Shaping a minibinder for a Streptomycetaceae helix-turn-helix protein

The surface our binder covers has a hydrophobic middle, bordered by an acidic loop, a charged stretch of helix and the end of the target's chain. It belongs to a helix-turn-helix domain-containing protein from Streptomycetaceae, and our 86-residue minibinder lays its second helix across it. All the structures and outcomes we discuss are computed predictions rather than measurements, so real binding may differ.

Here is the target: MPRTQQSPAQFVASGDWPDVELAEDAPPEAVVGLAFVLRLRGELAERSWSARELGRQAGVAHTTINRLLAGEVLPDVATIVRLEVALRIDLYPAGLWAELADKGE

And here is the starting binder: DEFERRFFSRPRGRNTLIVLRYQLLRYIDRRYRRFRGNGRYRFAERLRRLYRRLERVRRSPDFDPREYQRYLYRIYRRVERVLRAA

Here is the predicted structure of the unmutated complex.
């Protein structure tokens, strides 16, 4: 099956998601997706929250959260907003685009 | 600990280092907010300076990943020294 742009985990070169090295040809959204997952996972660990607890707090199905954490999908804007509101933190890696744009040069 | 094991236990490629810098910025920011919220302003200020130092560093298209990773590790170790002193 061809790799999809919406599944960051498909661009792993080595390691076990999310403790991975991304492929050199990983698209920018996969890099963003990895940063998002690591941030979200770290926050859940700090709070000792399950995906179910986060889902309850944010109004997001825990199956959606599990897929996000597994790198199977990218979050849409509404999901990012709900998670950020529930956690009171930034999850989207603002400013990461600058590093990714430089790769293209 | 977990951050060090995840990011600094082996050589990392360019895409992972981009993510690592972002994660280190967030790591510092969380601890900064904790110290500031607890009135530990001297420790908070030390972390703010490390955050700004890391924030100002951008990578050129031709950066040496080994050299850059060592730089990120140096920042991480200074953050840990602040945390241990607190």
């Amino acid at each position: 099956m061809p790799r999809t742009q919406q599944s960051p985990a498909q661009f792993v070169a080595s390691g076990d998601w999310p403790d991975v090295e991304l492929a050199e040809d990983a698209p920018p959204e996969a890099v963003v997706g990895l940063a998002f997952v690591l941030r979200l996972r770290g926050e859940l660990a700090e709070r000792s929250w399950s995906a179910r607890e986060l889902g309850r707090q944010a109004g997001v199905a825990h199956t959606t959260i599990n897929r996000l954490l597994a790198g199977e999908v990218l979050p849409d804007v509404a999901t990012i907003v709900r998670l950020e509101v529930a956690l009171r933190i930034d999850l989207y890696p603002a400013g990461l685009w600058a590093e990714l744009a430089d790769k293209g040069e | 600990d977990e951050f060090e094991r995840r990011f600094f236990s082996r050589p990392r490629g360019r895409n992972t280092l981009i993510v690592l810098r972002y994660q280190l910025l967030r790591y510092i920011d969380r601890r900064y907010r904790r110290f500031r919220g607890n009135g530990r302003y001297r420790f908070a200020e030390r972390l703010r300076r490390l955050y700004r130092r890391l924030e100002r560093v951008r990578r050129s298209p031709d950066f040496d990943p080994r050299e850059y990773q060592r730089y990120l590790y140096r920042i991480y170790r200074r953050v840990e020294r602040v945390l241990r002193a607190a």

Each step mutates the best design so far. We begin with R10Q and R21Q, and the modelled interface deteriorates. The arginines only graze the target's D19 and E99, respectively, and the glutamines make no lasting contact. Positive charge near these acids may be useful even at a distance. We keep the starting design.

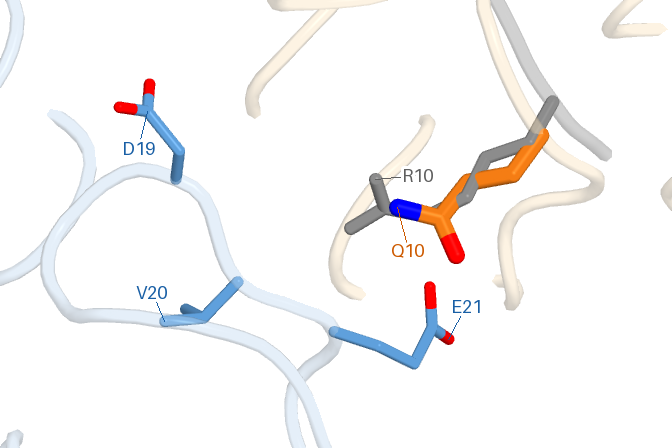
R10Q is shown with the old side chain in gray, the new one in orange, and target residues D19, V20 and E21 in blue. In every panel, a dashed line is a polar contact in that particular model; the description keeps to bonds found in a majority of the models.

Next come R12H and R59I, which together are predicted to be helpful. Binder position 12 trades a salt bridge to the target's E21 and a hydrogen bond to its V20 backbone for a hydrogen bond to E21. Where R59 merely brushed the target, the I59 backbone hydrogen-bonds to its E99, and the binder's R58 gains a bond to the target's A98 backbone. Either mutation could be responsible, and both go forward.

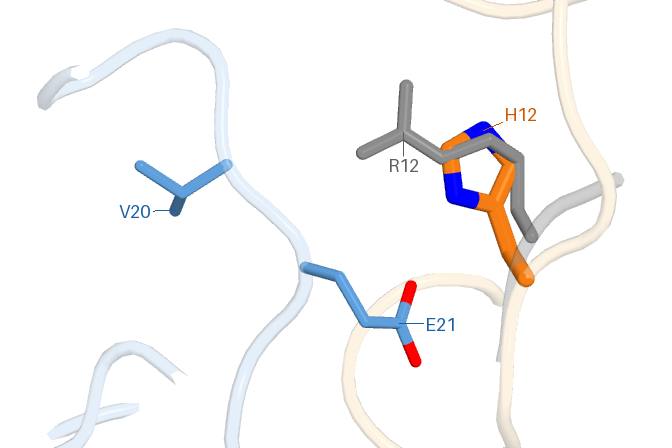
Here is R12H with target residues V20 and E21.

With F7H and N15K, the modelled interface holds about level. Binder position 7 stops resting against the target's L38. The lysine hydrogen-bonds to the target's backbone at E24 and A26, where asparagine reached A23 and E24. A loss and a gain may cancel, or both may be small. Neither mutation is kept.

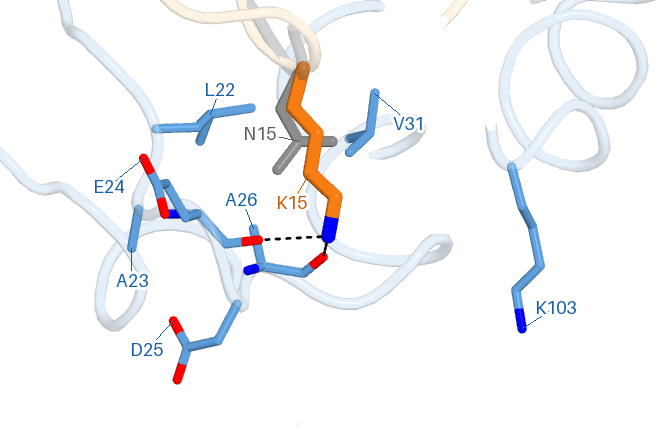
N15K appears with the target's L22 to A26, V31 and K103.

The pair R26S and N38R is predicted to be harmless, though no improvement. Serine replaces a like-charge encounter with the target's R39 by a hydrogen bond, and the binder's D29 gains a salt bridge to R39. Binder position 38 has no stable contact either way. Elsewhere the binder's R21 and R58 lose salt bridges, perhaps offsetting the gain, and we set the pair aside.

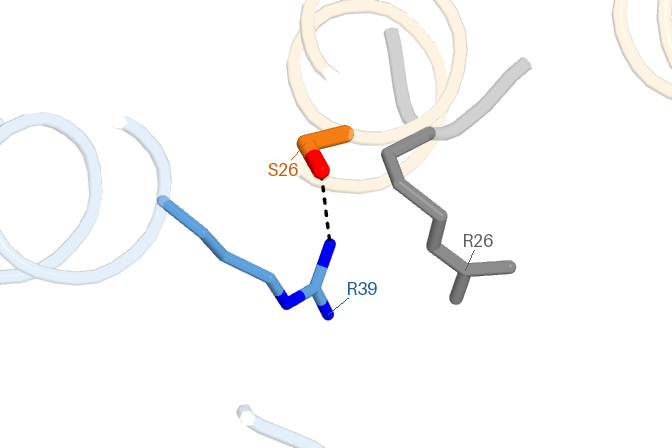
R26S is shown beside the target's R39.

Now take R6K and R58K: the result is expected to be a weaker binder. Position 6 in the first helix loses its salt bridge to the target's D19. The loop residue R58 bonded to the target's A98 backbone and paired with E99 and D102, whereas lysine only leans on E99. Charge is conserved, so arginine's reach and branched tip may matter. Both arginines stay.

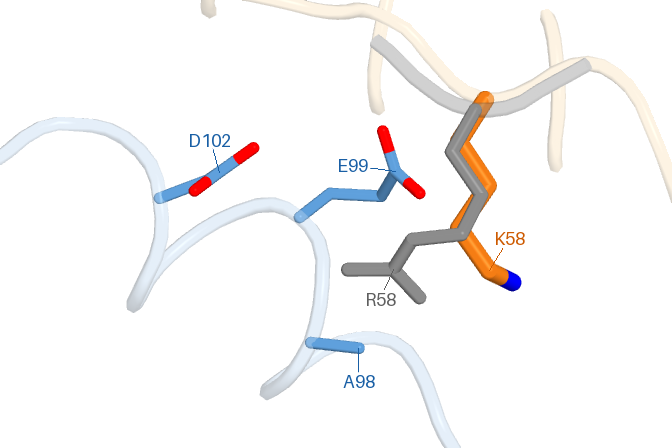
Here is R58K with target residues A98, E99 and D102.

R14L with I18M is predicted to be harmful and is dropped. At the start of the second helix, leucine still touches the target's K103 but lacks arginine's hydrogen bond to the E99 backbone. Methionine exchanges isoleucine's contacts with the target's V31 and L96 for L100 and K103, possibly filling the hydrophobic middle less well.

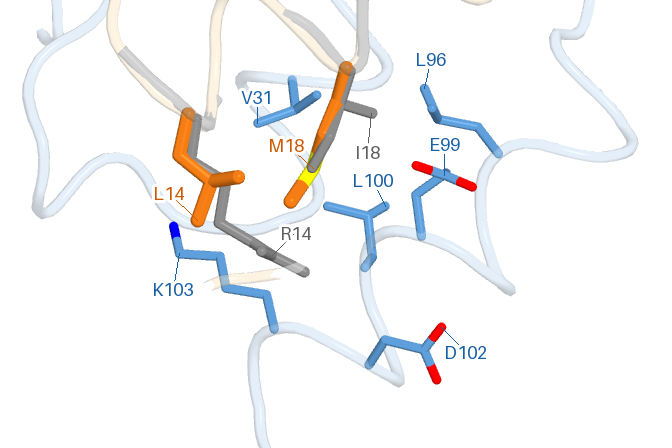
I18M and R14L appear with target residues including V31, L96, E99, L100 and K103.

When we try G13Y and I18N, the modelled interface deteriorates sharply. The binder can no longer be placed reliably, so we have only the old contacts to consider. Its G13 backbone bonded to the target's E21, and I18 nestled against the target's V31, L96 and E99. Bulk in the loop or polarity on that patch could be responsible. We discard both.

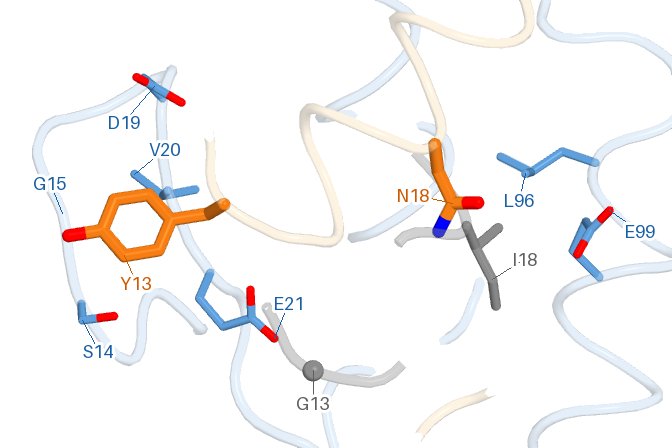
I18N and G13Y are shown with target residues including E21, L96 and E99.

The next step, H12I and R58Y, gives what is expected to be a weaker binder. Isoleucine cannot supply histidine's hydrogen bond to the target's E21. Tyrosine lies against the target's E99 without arginine's salt bridges or backbone bond. Both binder loops thus lose polar links to acidic sites, a plausible cause, and neither mutation stays.

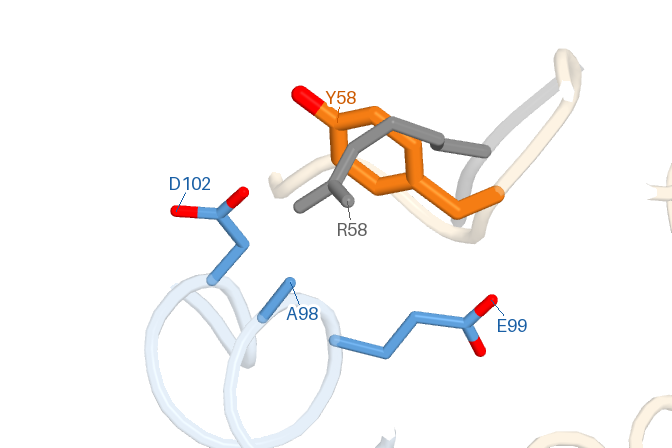
R58Y appears beside the target's A98, E99 and D102.

R14D together with R58N is predicted to be very harmful. Aspartate loses the hydrogen bond to the target's E99 backbone, and asparagine loses the salt bridges to its E99 and D102. Removing two positive charges while adding a negative one probably suits this acidic stretch poorly, and we leave the pair behind.

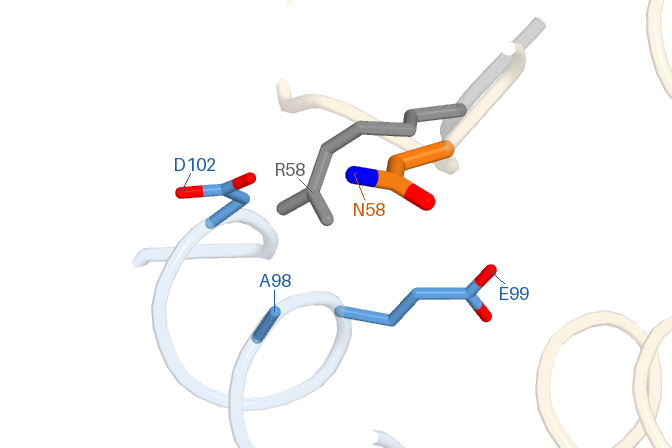
Here is R58N with the target's A98, E99 and D102.

With F7V and R14E, the modelled interface deteriorates. The smaller valine no longer reaches the target's L38, and glutamate touches its K103 without bonding to the E99 backbone. Every replacement of the binder's R14 so far loses that bond, though each comes with a second mutation. The best design so far stands.

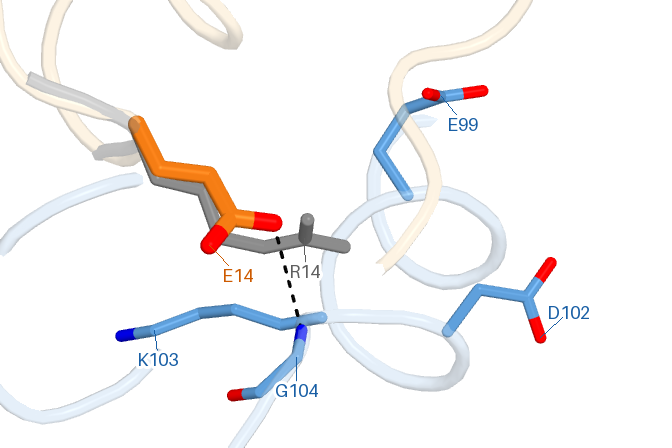
R14E is shown with target residues E99, D102, K103 and G104.

We turn to G13A and N15V, a pair predicted to be harmful. Alanine preserves the backbone bond to the target's E21. Valine still touches the target's L22 but gives up asparagine's hydrogen bonds to its K103 and to the backbone of A23 and E24. That points toward binder position 15, without clearing the alanine. Neither is retained.

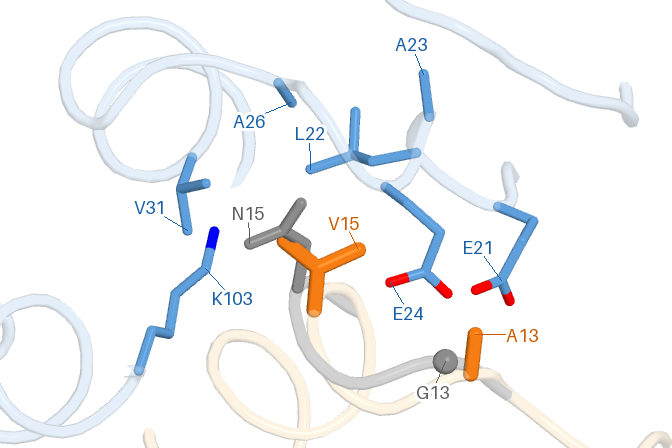
N15V and G13A appear with target residues including E21 to E24, V31 and K103.

Combining R14D with T16I is expected to make a weaker binder. Threonine hydrogen-bonded to the target's E21 and the L22 backbone, while isoleucine, lacking a hydroxyl, just rests on V20 and E21. Aspartate again forfeits the bond to the target's E99. Either loss could explain the result, and we keep neither mutation.

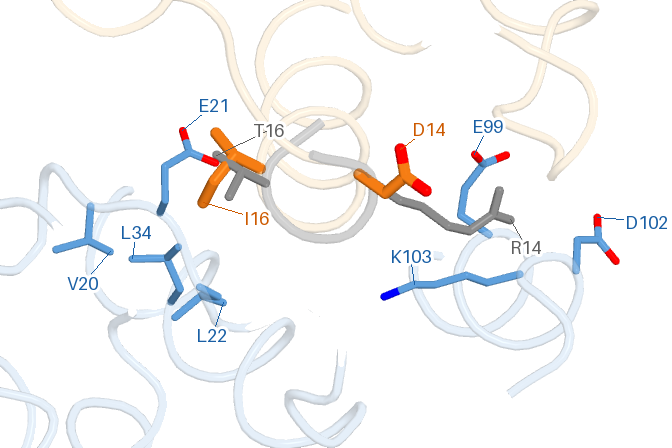
Here are T16I and R14D with target residues including V20, E21, L22, E99 and K103.

Now R26S is paired with E67A, and the modelled interface improves. As before, serine hydrogen-bonds to the target's R39 in place of a like-charged arginine, and the binder's D29 pairs with R39. Position 67, in the binder's fourth helix, has no lasting contact before or after. Relieving repulsion plausibly helps, but R26S brought no net gain alongside N38R, and the contacts do not settle why. Both mutations go forward.

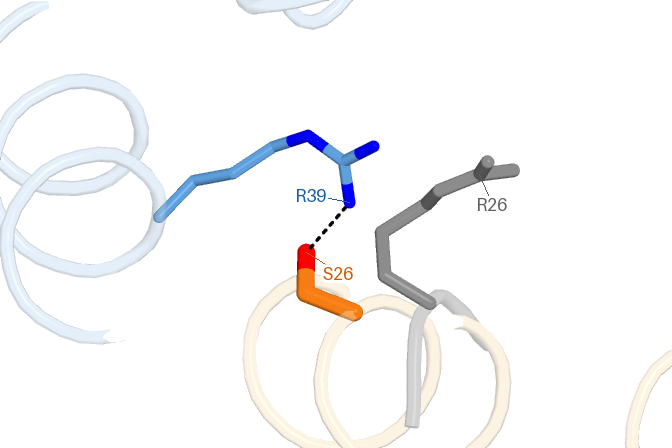
R26S appears with target residue R39.

Then come N15K and D29E, and the design is expected to be a stronger binder. Lysine shifts the hydrogen bonds along the target's backbone from A23 and E24 to E24 and A26, while staying against V31. Glutamate keeps the salt bridge to the target's R39, perhaps at a more comfortable reach. N15K made no net difference alongside F7H, so the credit remains open. We adopt both.

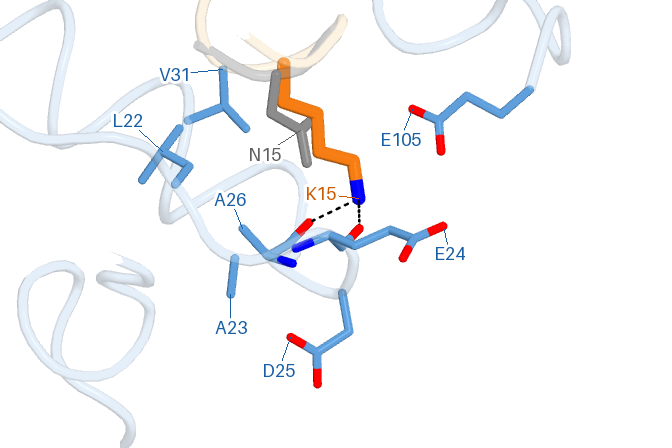
N15K is shown with the target's L22 to A26, V31 and E105.

With K15S and S26G, the modelled interface deteriorates badly. The short serine touches the target's L22 but misses the backbone bonds that lysine made, and glycine has no hydroxyl to offer the target's R39. Glycine may also loosen the binder's helix. Both are rejected.

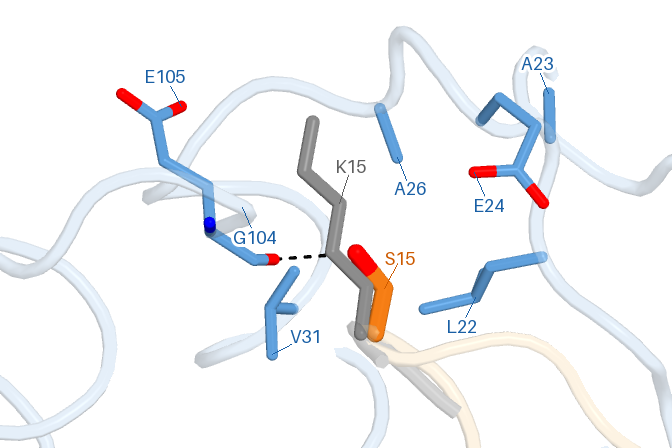
Here is K15S with target residues including L22, E24, A26 and V31.

T16P and I59V are predicted to be strongly harmful. Proline loses threonine's hydrogen bonds to the target's E21 and L22 and meets E24 instead, while valine settles against its E99, which isoleucine only skimmed. The binder shifts position, and its H12 lets go of the target's E21. Proline seems the likelier cause, and neither mutation is kept.

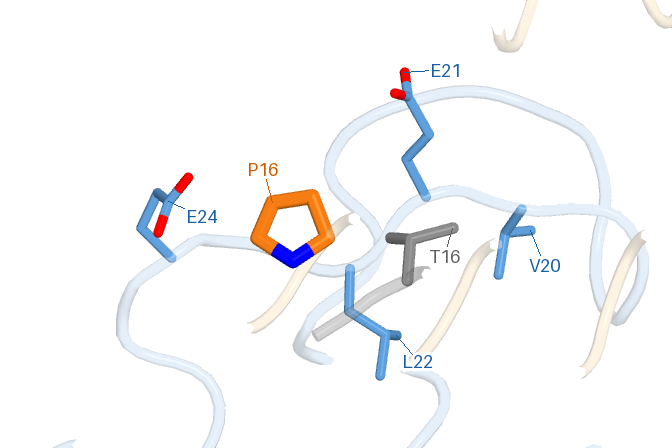
T16P appears with target residues V20, E21, L22 and E24.

S26D with R33P yields what is expected to be a much weaker binder. Aspartate turns serine's hydrogen bond into a salt bridge with the target's R39, which looks favorable. Proline, however, removes arginine's salt bridge to the target's E43 and probably distorts the second helix, where the binder's R30 loses its packing against the target's G42 and E46. We drop the pair.

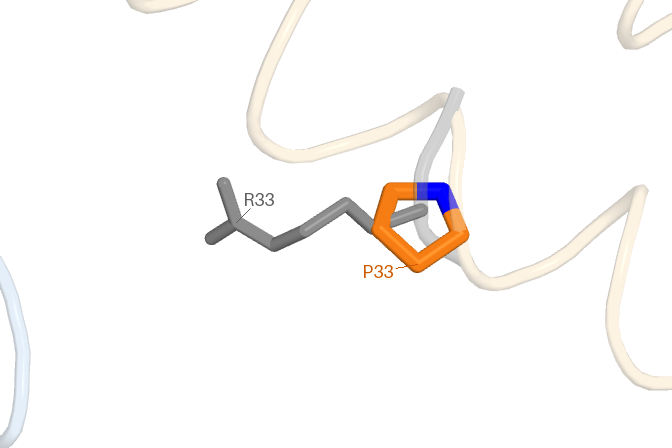
R33P is shown with the old binder laid onto the new pose, with no target residue near enough to draw.

The best design overall therefore carries R12H, N15K, R26S, D29E, R59I and E67A. Its interface is modelled with confidence and is predicted to be far better than the starting one.

Its sequence is: DEFERRFFSRPHGRKTLIVLRYQLLSYIERRYRRFRGNGRYRFAERLRRLYRRLERVRISPDFDPRAYQRYLYRIYRRVERVLRAA

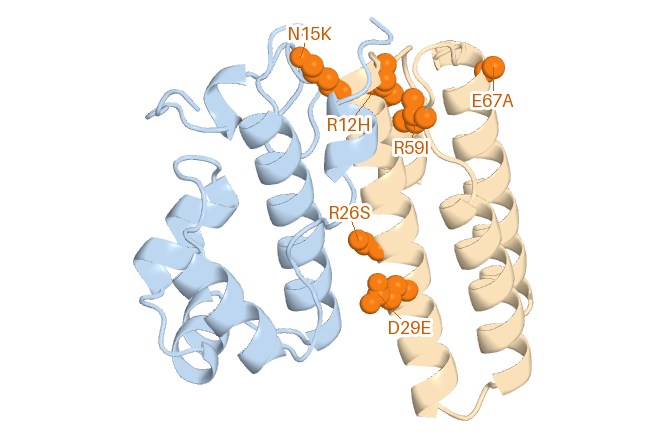
The final complex has the target in pale blue and the binder in pale orange, with side chains that differ from the start as orange spheres.

So what does this target want? Our mutations come in pairs, so single-position lessons are inferences. In the middle, the predictions favor hydrophobic side chains, with the binder's I18, V19 and Y22 covering the target's V31, L34, A35, P93 and L96. Along the target's loop from E21 to A26, they favor hydrogen bonding from the binder's H12, G13 backbone, T16 and a lysine or asparagine at 15.

Around the edges, they favor complementary charge. Binder arginines at 6, 14 and 58 face the target's D19 and E99, and those at 33 and 34 pair with its E43 and E46. The target's R39 suits a small polar residue at binder position 26 and an acid at 29. The predictions argue against stripping those arginines, trading the loop's hydrogen-bond partners for hydrophobic residues, combining bulk at 13 with polarity at 18, and putting proline or glycine into the helix that carries the interface.